# Design review: an antibody Fv against a DUF1476 protein

The target is a DUF1476 domain-containing protein from Methylobacteriaceae, or possibly one domain of it.

Target sequence: MTTTFDERERAAERRFVQEEEARFHARNRRNRLLATWACERMRLTGTAAEGYVMSFAEGAVVTNDETLIARLQSDLKAAGIEATVDRLRTEMTRCAALAQAERRVEVALDQGTFV

The binder is an antibody Fv with a heavy and a light variable domain.

Starting design: VH: EVQLVESGGGLVQPGGSLRLSCAASGFTFSYYYMNWVRQAPGKGLEWVGEILSKVLNYTTHYAESVKGRFTISRDDSKNSLYLQMNSLKTEDTAVYYCARMVVELDDNGGLSYGLDPWGQGTTVTVSS VL: DIVMTQTPLSLSVTPGQPASISCKSSQSLVDKFGDKLLNWVLQKPGQSPQRLIYEVSKRDSGVPDRFSGSGSGTDFTLKISRVEAEDVGVYYCMQNVKGITFGQGTKLEIK

Numbering runs sequentially along each chain and follows no antibody scheme. Binder residues are marked heavy or light, and all others belong to the target.

The site draws on two stretches of the target. One contributes helical W37, E40, R41 and M42, followed by R43 and L44 in a loop. The other runs from helical K77, A78 and A79, through a loop of G80, I81, E82 and A83, to helical R87 and L88.

Nothing here has been measured, and all structures and outcomes are computed predictions. Each trial edits the incumbent, the best design so far, and is compared with it.

## 1. Heavy G109Y

Binding to the target under heavy G109Y is predicted to be impaired. The glycine sits in CDR-H3 and makes a backbone hydrogen bond to target R41. The tyrosine variant cannot be placed reliably, so its contacts are unknown. Glycine permits backbone shapes that other residues adopt poorly, and the loop may need that freedom to reach R41. The starting design remains the incumbent.

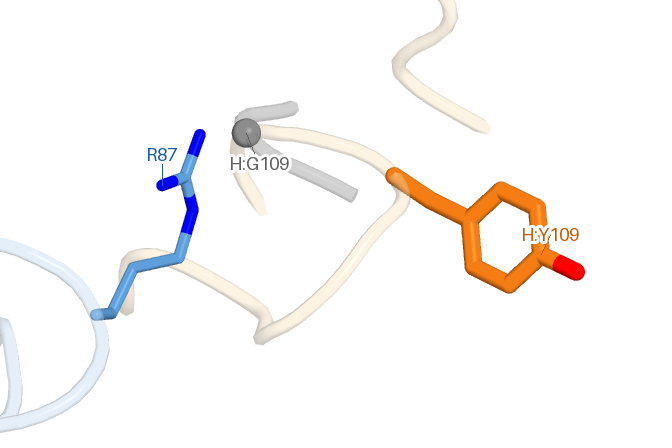
Heavy G109Y near target R87, with the variant laid onto the earlier design's pose, the old side chain in gray, the new one in orange and the target in blue. The close-ups each come from a single predicted structure, whose polar contacts are dashed; the discussion ignores those that don't recur across predictions.

## 2. Heavy D107E

Upon heavy D107E, the complex is expected to form about as readily as before. This CDR-H3 aspartate only grazes target R87, and so does the glutamate. Keeping the negative charge while adding a methylene yields no firmer contact with the arginine, and the edit is not carried forward.

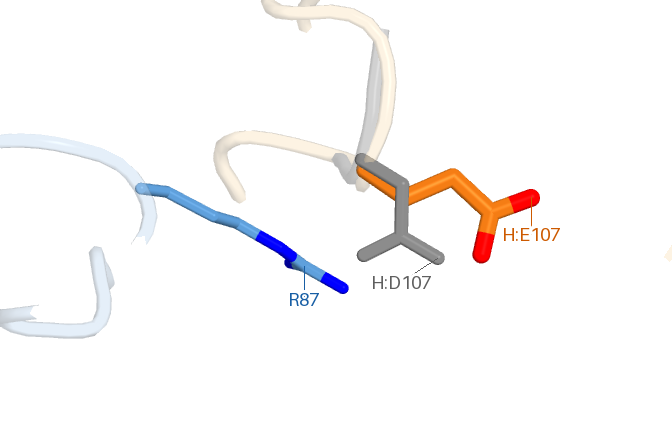
Heavy D107E beside target R87.

## 3. Heavy L56F

The heavy L56F variant is modelled to bind less tightly than the incumbent. The CDR-H2 leucine rests against target R43, whose long aliphatic stem can serve as a nonpolar surface. With phenylalanine, the binding geometry becomes uncertain. Both side chains are hydrophobic, so the larger, rigid ring is the likelier problem. Leucine stays.

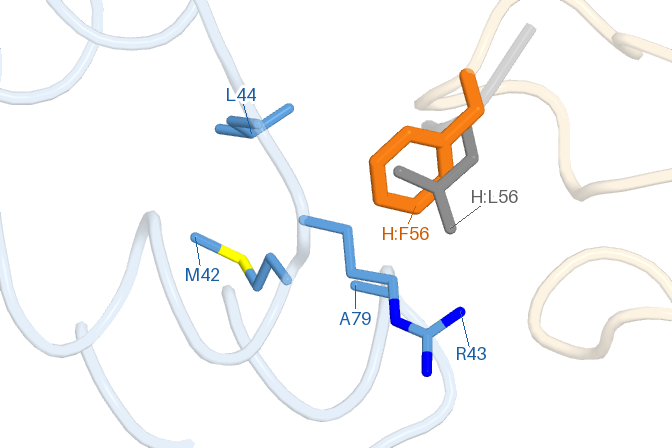
Heavy L56F with target M42, R43, L44 and A79.

## 4. Heavy G109D

Predicted binding under heavy G109D is impaired. Glycine supplies the backbone hydrogen bond to target R41, while the aspartate variant gives no dependable arrangement to inspect. An acid might seem a natural partner for the arginines here, but any attraction apparently fails to repay the loss of glycine. The edit is dropped.

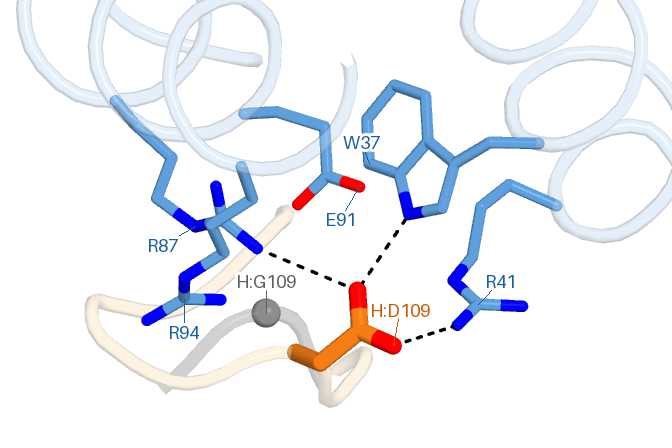
Heavy G109D among target W37, R41, R87, E91 and R94.

## 5. Heavy G109E

Upon heavy G109E, the complex is computed to form less readily. The glycine's backbone bond to target R41 again gives way to a model too uncertain to read. Glutamate carries its charge farther out than aspartate, yet that reach brings no rescue. With aromatic and acidic replacements all losing, the position seems to need glycine's small size or flexibility, and glycine is retained.

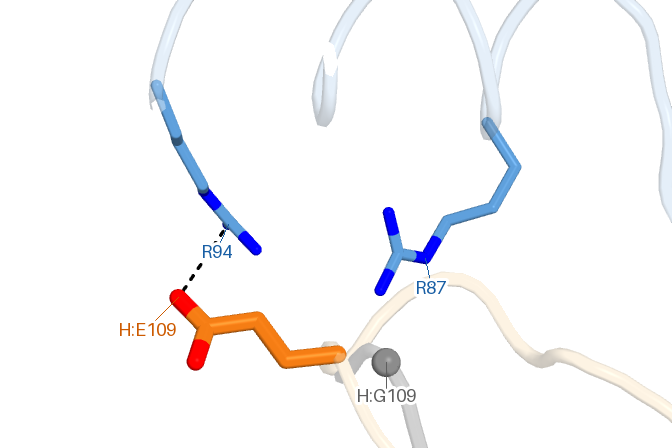
Heavy G109E with target R87 and R94.

## 6. Heavy V55I

The heavy V55I variant is predicted to bind about as tightly as the incumbent. Valine in CDR-H2 lies against target A78 and A79, whereas isoleucine keeps A79 and meets L44 in place of A78. This looks like an even trade of nonpolar contacts, and valine is kept.

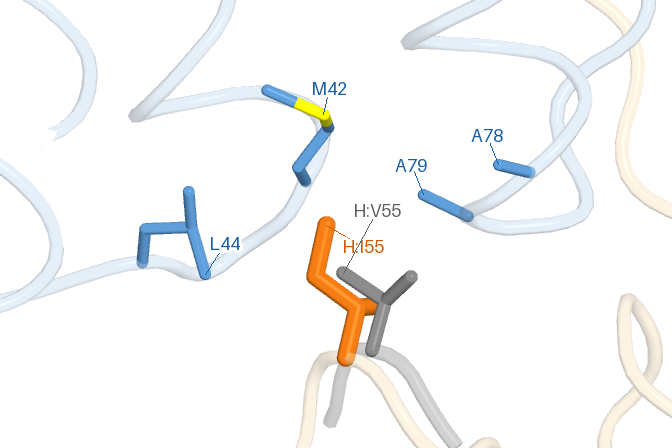
Heavy V55I with target M42, L44, A78 and A79.

## 7. Light F33L

Binding under light F33L is predicted to improve. The CDR-L1 phenylalanine leans on target R41, while leucine holds no consistent contact with the target. Losing a contact does not itself explain a gain. One possibility is that the ring crowds R41, which also engages heavy G109 and heavy L111, and that a smaller side chain leaves it more room. The light F33L variant becomes the incumbent.

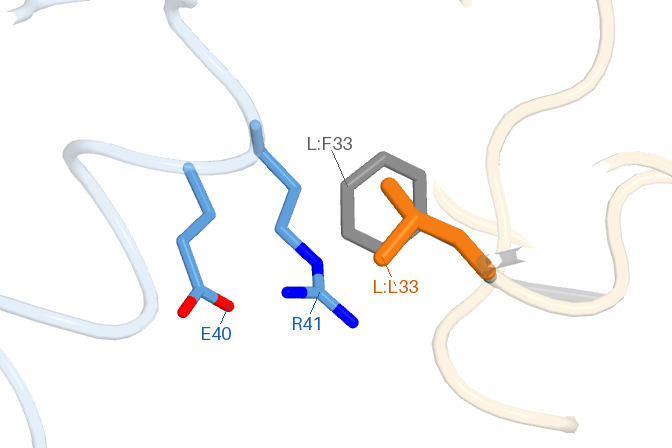
Light F33L beside target E40 and R41.

## 8. Heavy V103I

Upon heavy V103I, the modelled complex forms more readily. Either residue at this CDR-H3 position sits against target I81 and makes a main-chain hydrogen bond with the backbone of E82. The new contact appears elsewhere, as heavy Y32 in CDR-H1 settles against target G80.

Isoleucine keeps valine's beta branching and adds a carbon. It may fill the space beside I81 better and help seat the target loop against CDR-H1. The edit is carried forward, making the incumbent heavy V103I + light F33L.

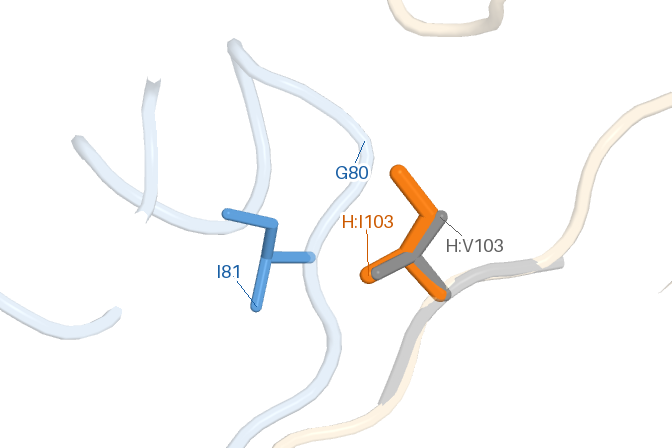
Heavy V103I with target G80 and I81.

## 9. Heavy D106L

The heavy D106L variant is expected to bind about as tightly as the incumbent. Both residues make a backbone hydrogen bond from CDR-H3 to target R87. Since swapping an acid for a hydrocarbon changes so little, the position probably contributes through its main chain more than its charge. The edit is not adopted.

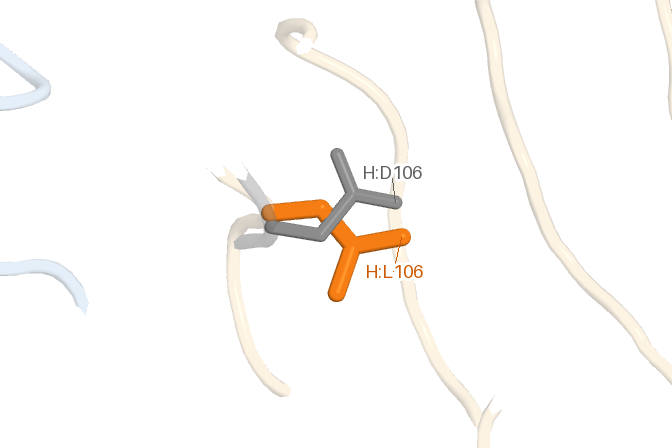
Heavy D106L, with no target residue close enough to be drawn.

## 10. Heavy L105D

Computed binding under heavy L105D is severely impaired. This CDR-H3 leucine nestles against target W37, A83 and R87, joining both stretches of the site, and its backbone hydrogen bonds to that of E82. The aspartate variant finds no trustworthy placement. The edit probably removes a nonpolar anchor and substitutes a carboxylate that is costly to shield from water, even with an arginine nearby. Leucine stays.

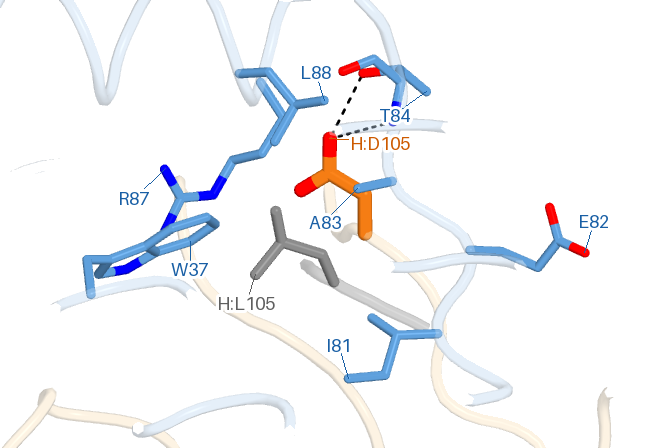
Heavy L105D among target W37, I81, E82, A83, T84, R87 and L88.

## 11. Light D35N

Upon light D35N, the complex is predicted to form more readily. Neither residue at this CDR-L1 position keeps in contact with the target, so the contacts do not explain the gain. Asparagine removes a negative charge with little change in size, which could affect loop conformation or longer-range electrostatics. The incumbent becomes heavy V103I + light F33L + light D35N.

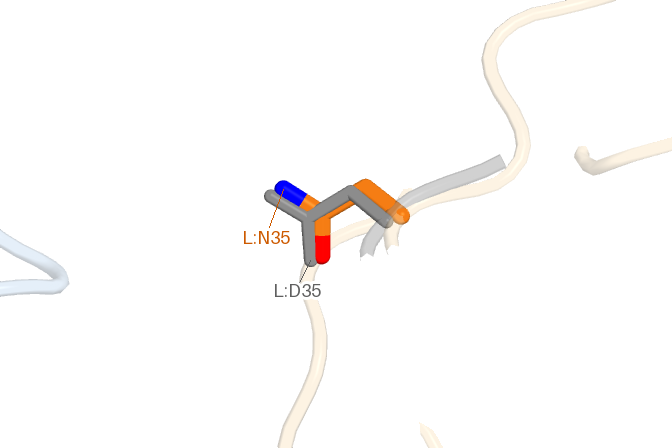
Light D35N, with no target residue near enough to appear.

## 12. Heavy N108Q

The heavy N108Q variant is computed to bind about as tightly as the incumbent. Asparagine in CDR-H3 only brushes target R87, and glutamine does the same. The length of the amide seems to matter little at this peripheral position, and asparagine is kept.

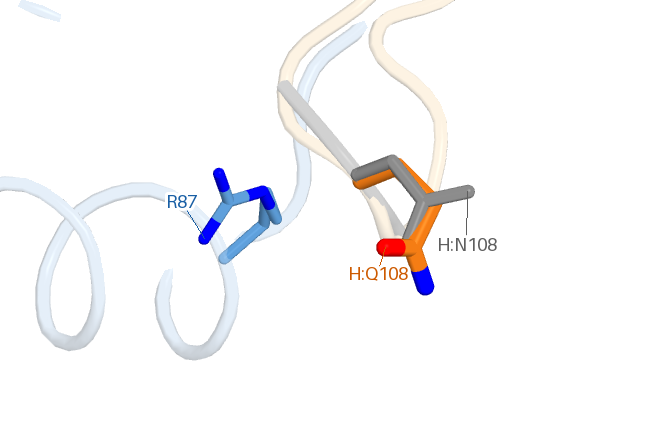
Heavy N108Q beside target R87.

## 13. Light L33W

Binding under light L33W is predicted to be greatly impaired. In the current incumbent, the leucine just skims target E40 and R41. With tryptophan, the model cannot settle on how the Fv sits. Leucine has now outranked both aromatic residues at this position, which suggests that large rings fit poorly beside R41. The edit is rejected.

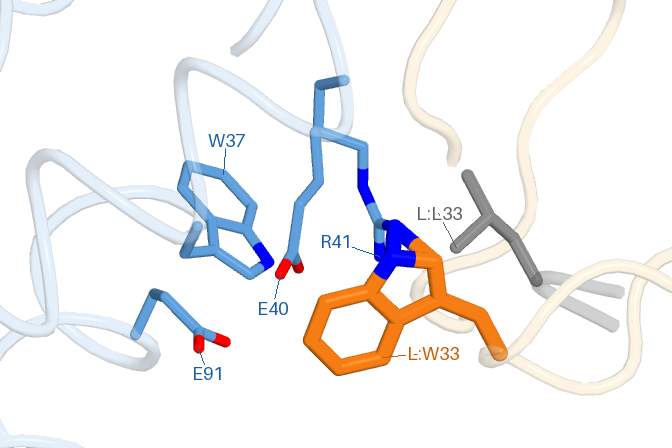
Light L33W with target W37, E40, R41 and E91.

## 14. Heavy L111W

Upon heavy L111W, the complex is expected to form far less readily. The incumbent's CDR-H3 leucine lies against both target R41 and I81, where the two stretches of the site meet. No reliable structure emerges for tryptophan. Its broad indole may be too large for a space that suits a branched aliphatic group, so leucine remains the choice.

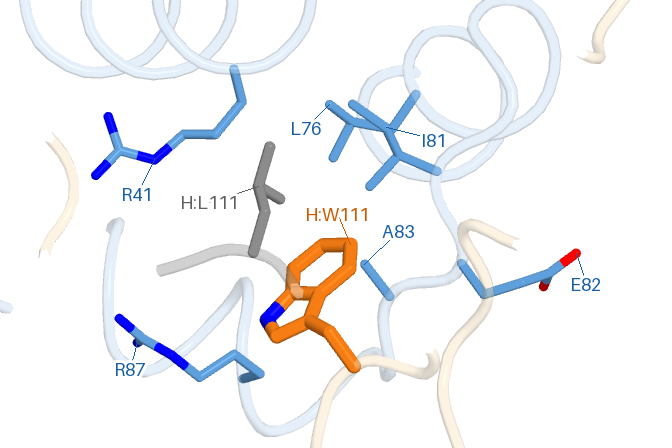
Heavy L111W, with the variant laid onto the earlier design's pose, among target R41, L76, I81, E82, A83 and R87.

## 15. Heavy G109D

The heavy G109D variant, now made on the updated incumbent, is modelled to bind far less tightly. This time its contacts can be read. Aspartate keeps the glycine's backbone hydrogen bond to target R41, forms salt bridges with R41 and R87, and both touches and hydrogen bonds to W37. It also comes close to the like charge of target E91, and heavy L111 loses its contact with I81.

Repulsion and lost packing may outweigh the new polar contacts. Repulsion cannot account for the earlier loss with neutral tyrosine, however, so the common cause is more likely a loop that tolerates a side chain poorly here. Glycine stays.

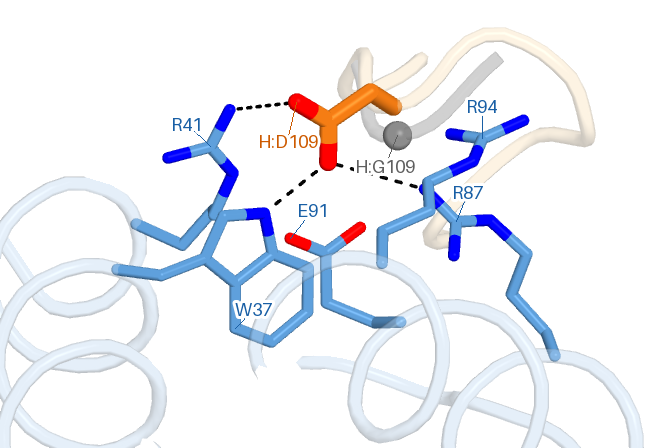
Heavy G109D with target W37, R41, R87, E91 and R94.

## 16. Heavy I103Y

Predicted binding under heavy I103Y is sharply impaired. Isoleucine rests on target I81 and pairs its backbone with that of E82. The tyrosine variant docks differently, with the new residue against target L98 and A101, outside the original site. The ring probably cannot fit beside I81 while the backbone bond holds. The incumbent is unchanged.

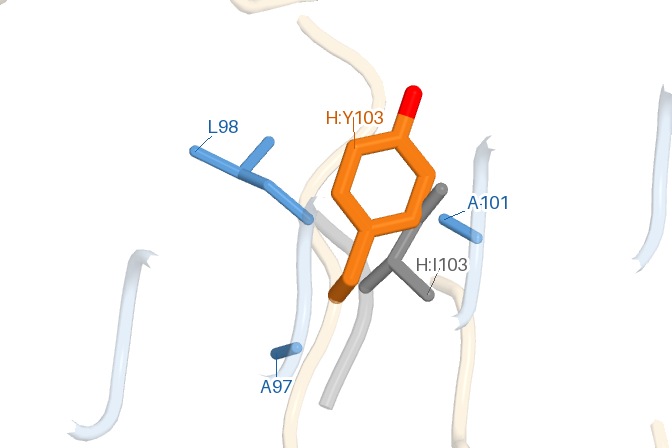
Heavy I103Y, with the old binder laid onto the new pose, near target A97, L98 and A101.

## 17. Heavy L105D

Upon heavy L105D, repeated with light D35N present, the complex is again predicted to form far less readily. Leucine still contacts target W37, A83 and R87 and bonds to the E82 backbone, while aspartate leaves the docking unresolved. The same large loss in both backgrounds supports reading this leucine as a nonpolar anchor, and it is retained.

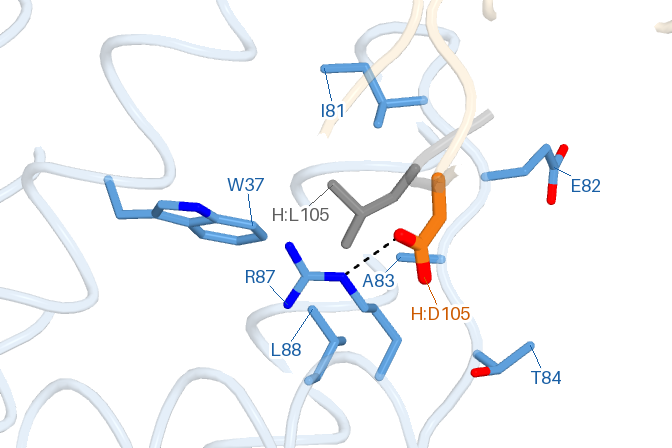
Heavy L105D with target W37, I81, E82, A83, T84, R87 and L88.

## The resulting design

The best design is heavy V103I + light F33L + light D35N. Its predicted binding is far better than that of the start, and its interface is modelled with confidence.

Final design: VH: EVQLVESGGGLVQPGGSLRLSCAASGFTFSYYYMNWVRQAPGKGLEWVGEILSKVLNYTTHYAESVKGRFTISRDDSKNSLYLQMNSLKTEDTAVYYCARMVIELDDNGGLSYGLDPWGQGTTVTVSS VL: DIVMTQTPLSLSVTPGQPASISCKSSQSLVDKLGNKLLNWVLQKPGQSPQRLIYEVSKRDSGVPDRFSGSGSGTDFTLKISRVEAEDVGVYYCMQNVKGITFGQGTKLEIK

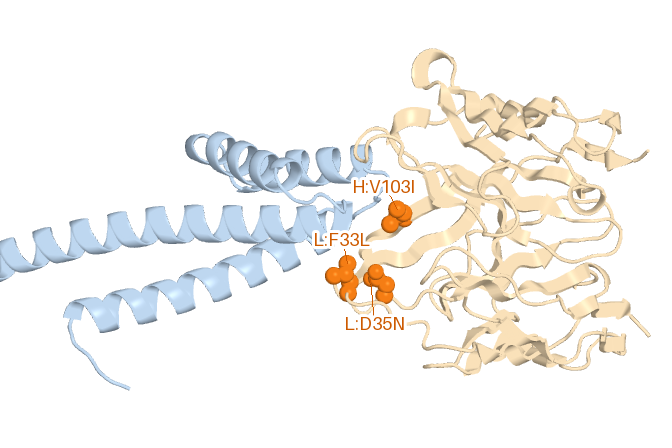
The whole final complex, with the target in pale blue, the binder in pale orange and the side chains that differ from the start as orange spheres.

## What this target wants from a binder

The predictions favor an interface carried by the heavy chain, with backbone hydrogen bonds supported by medium-sized aliphatic side chains. Heavy I103 and heavy L105 both pair with the backbone of target E82, the first covering I81 and the second meeting W37, A83 and R87. Heavy L111 spans R41 and I81. Among the residues tried, isoleucine is preferred at heavy 103, leucine at heavy 105 and heavy 111, and glycine at heavy 109, where a backbone bond reaches R41.

Around this core, heavy Y31 contacts target K77, A78 and G80, and heavy Y32 rests on G80, though neither tyrosine is tested by an edit. Heavy 56 favors leucine over phenylalanine against R43, and heavy 55 accepts valine or isoleucine against A79. Heavy 106 to 108, near R87, each tolerate the replacement tried. On the light chain, the predictions favor leucine at 33 and asparagine at 35, despite little or no direct contact.

The changes to avoid are aromatic rings at heavy 56, heavy 103, heavy 111 and light 33, an acid at heavy 105, and replacement of heavy G109. Although the site is rich in arginine, no acid introduced here improves predicted binding, even when it forms salt bridges. Side-chain fit appears to be a better guide than charge matching.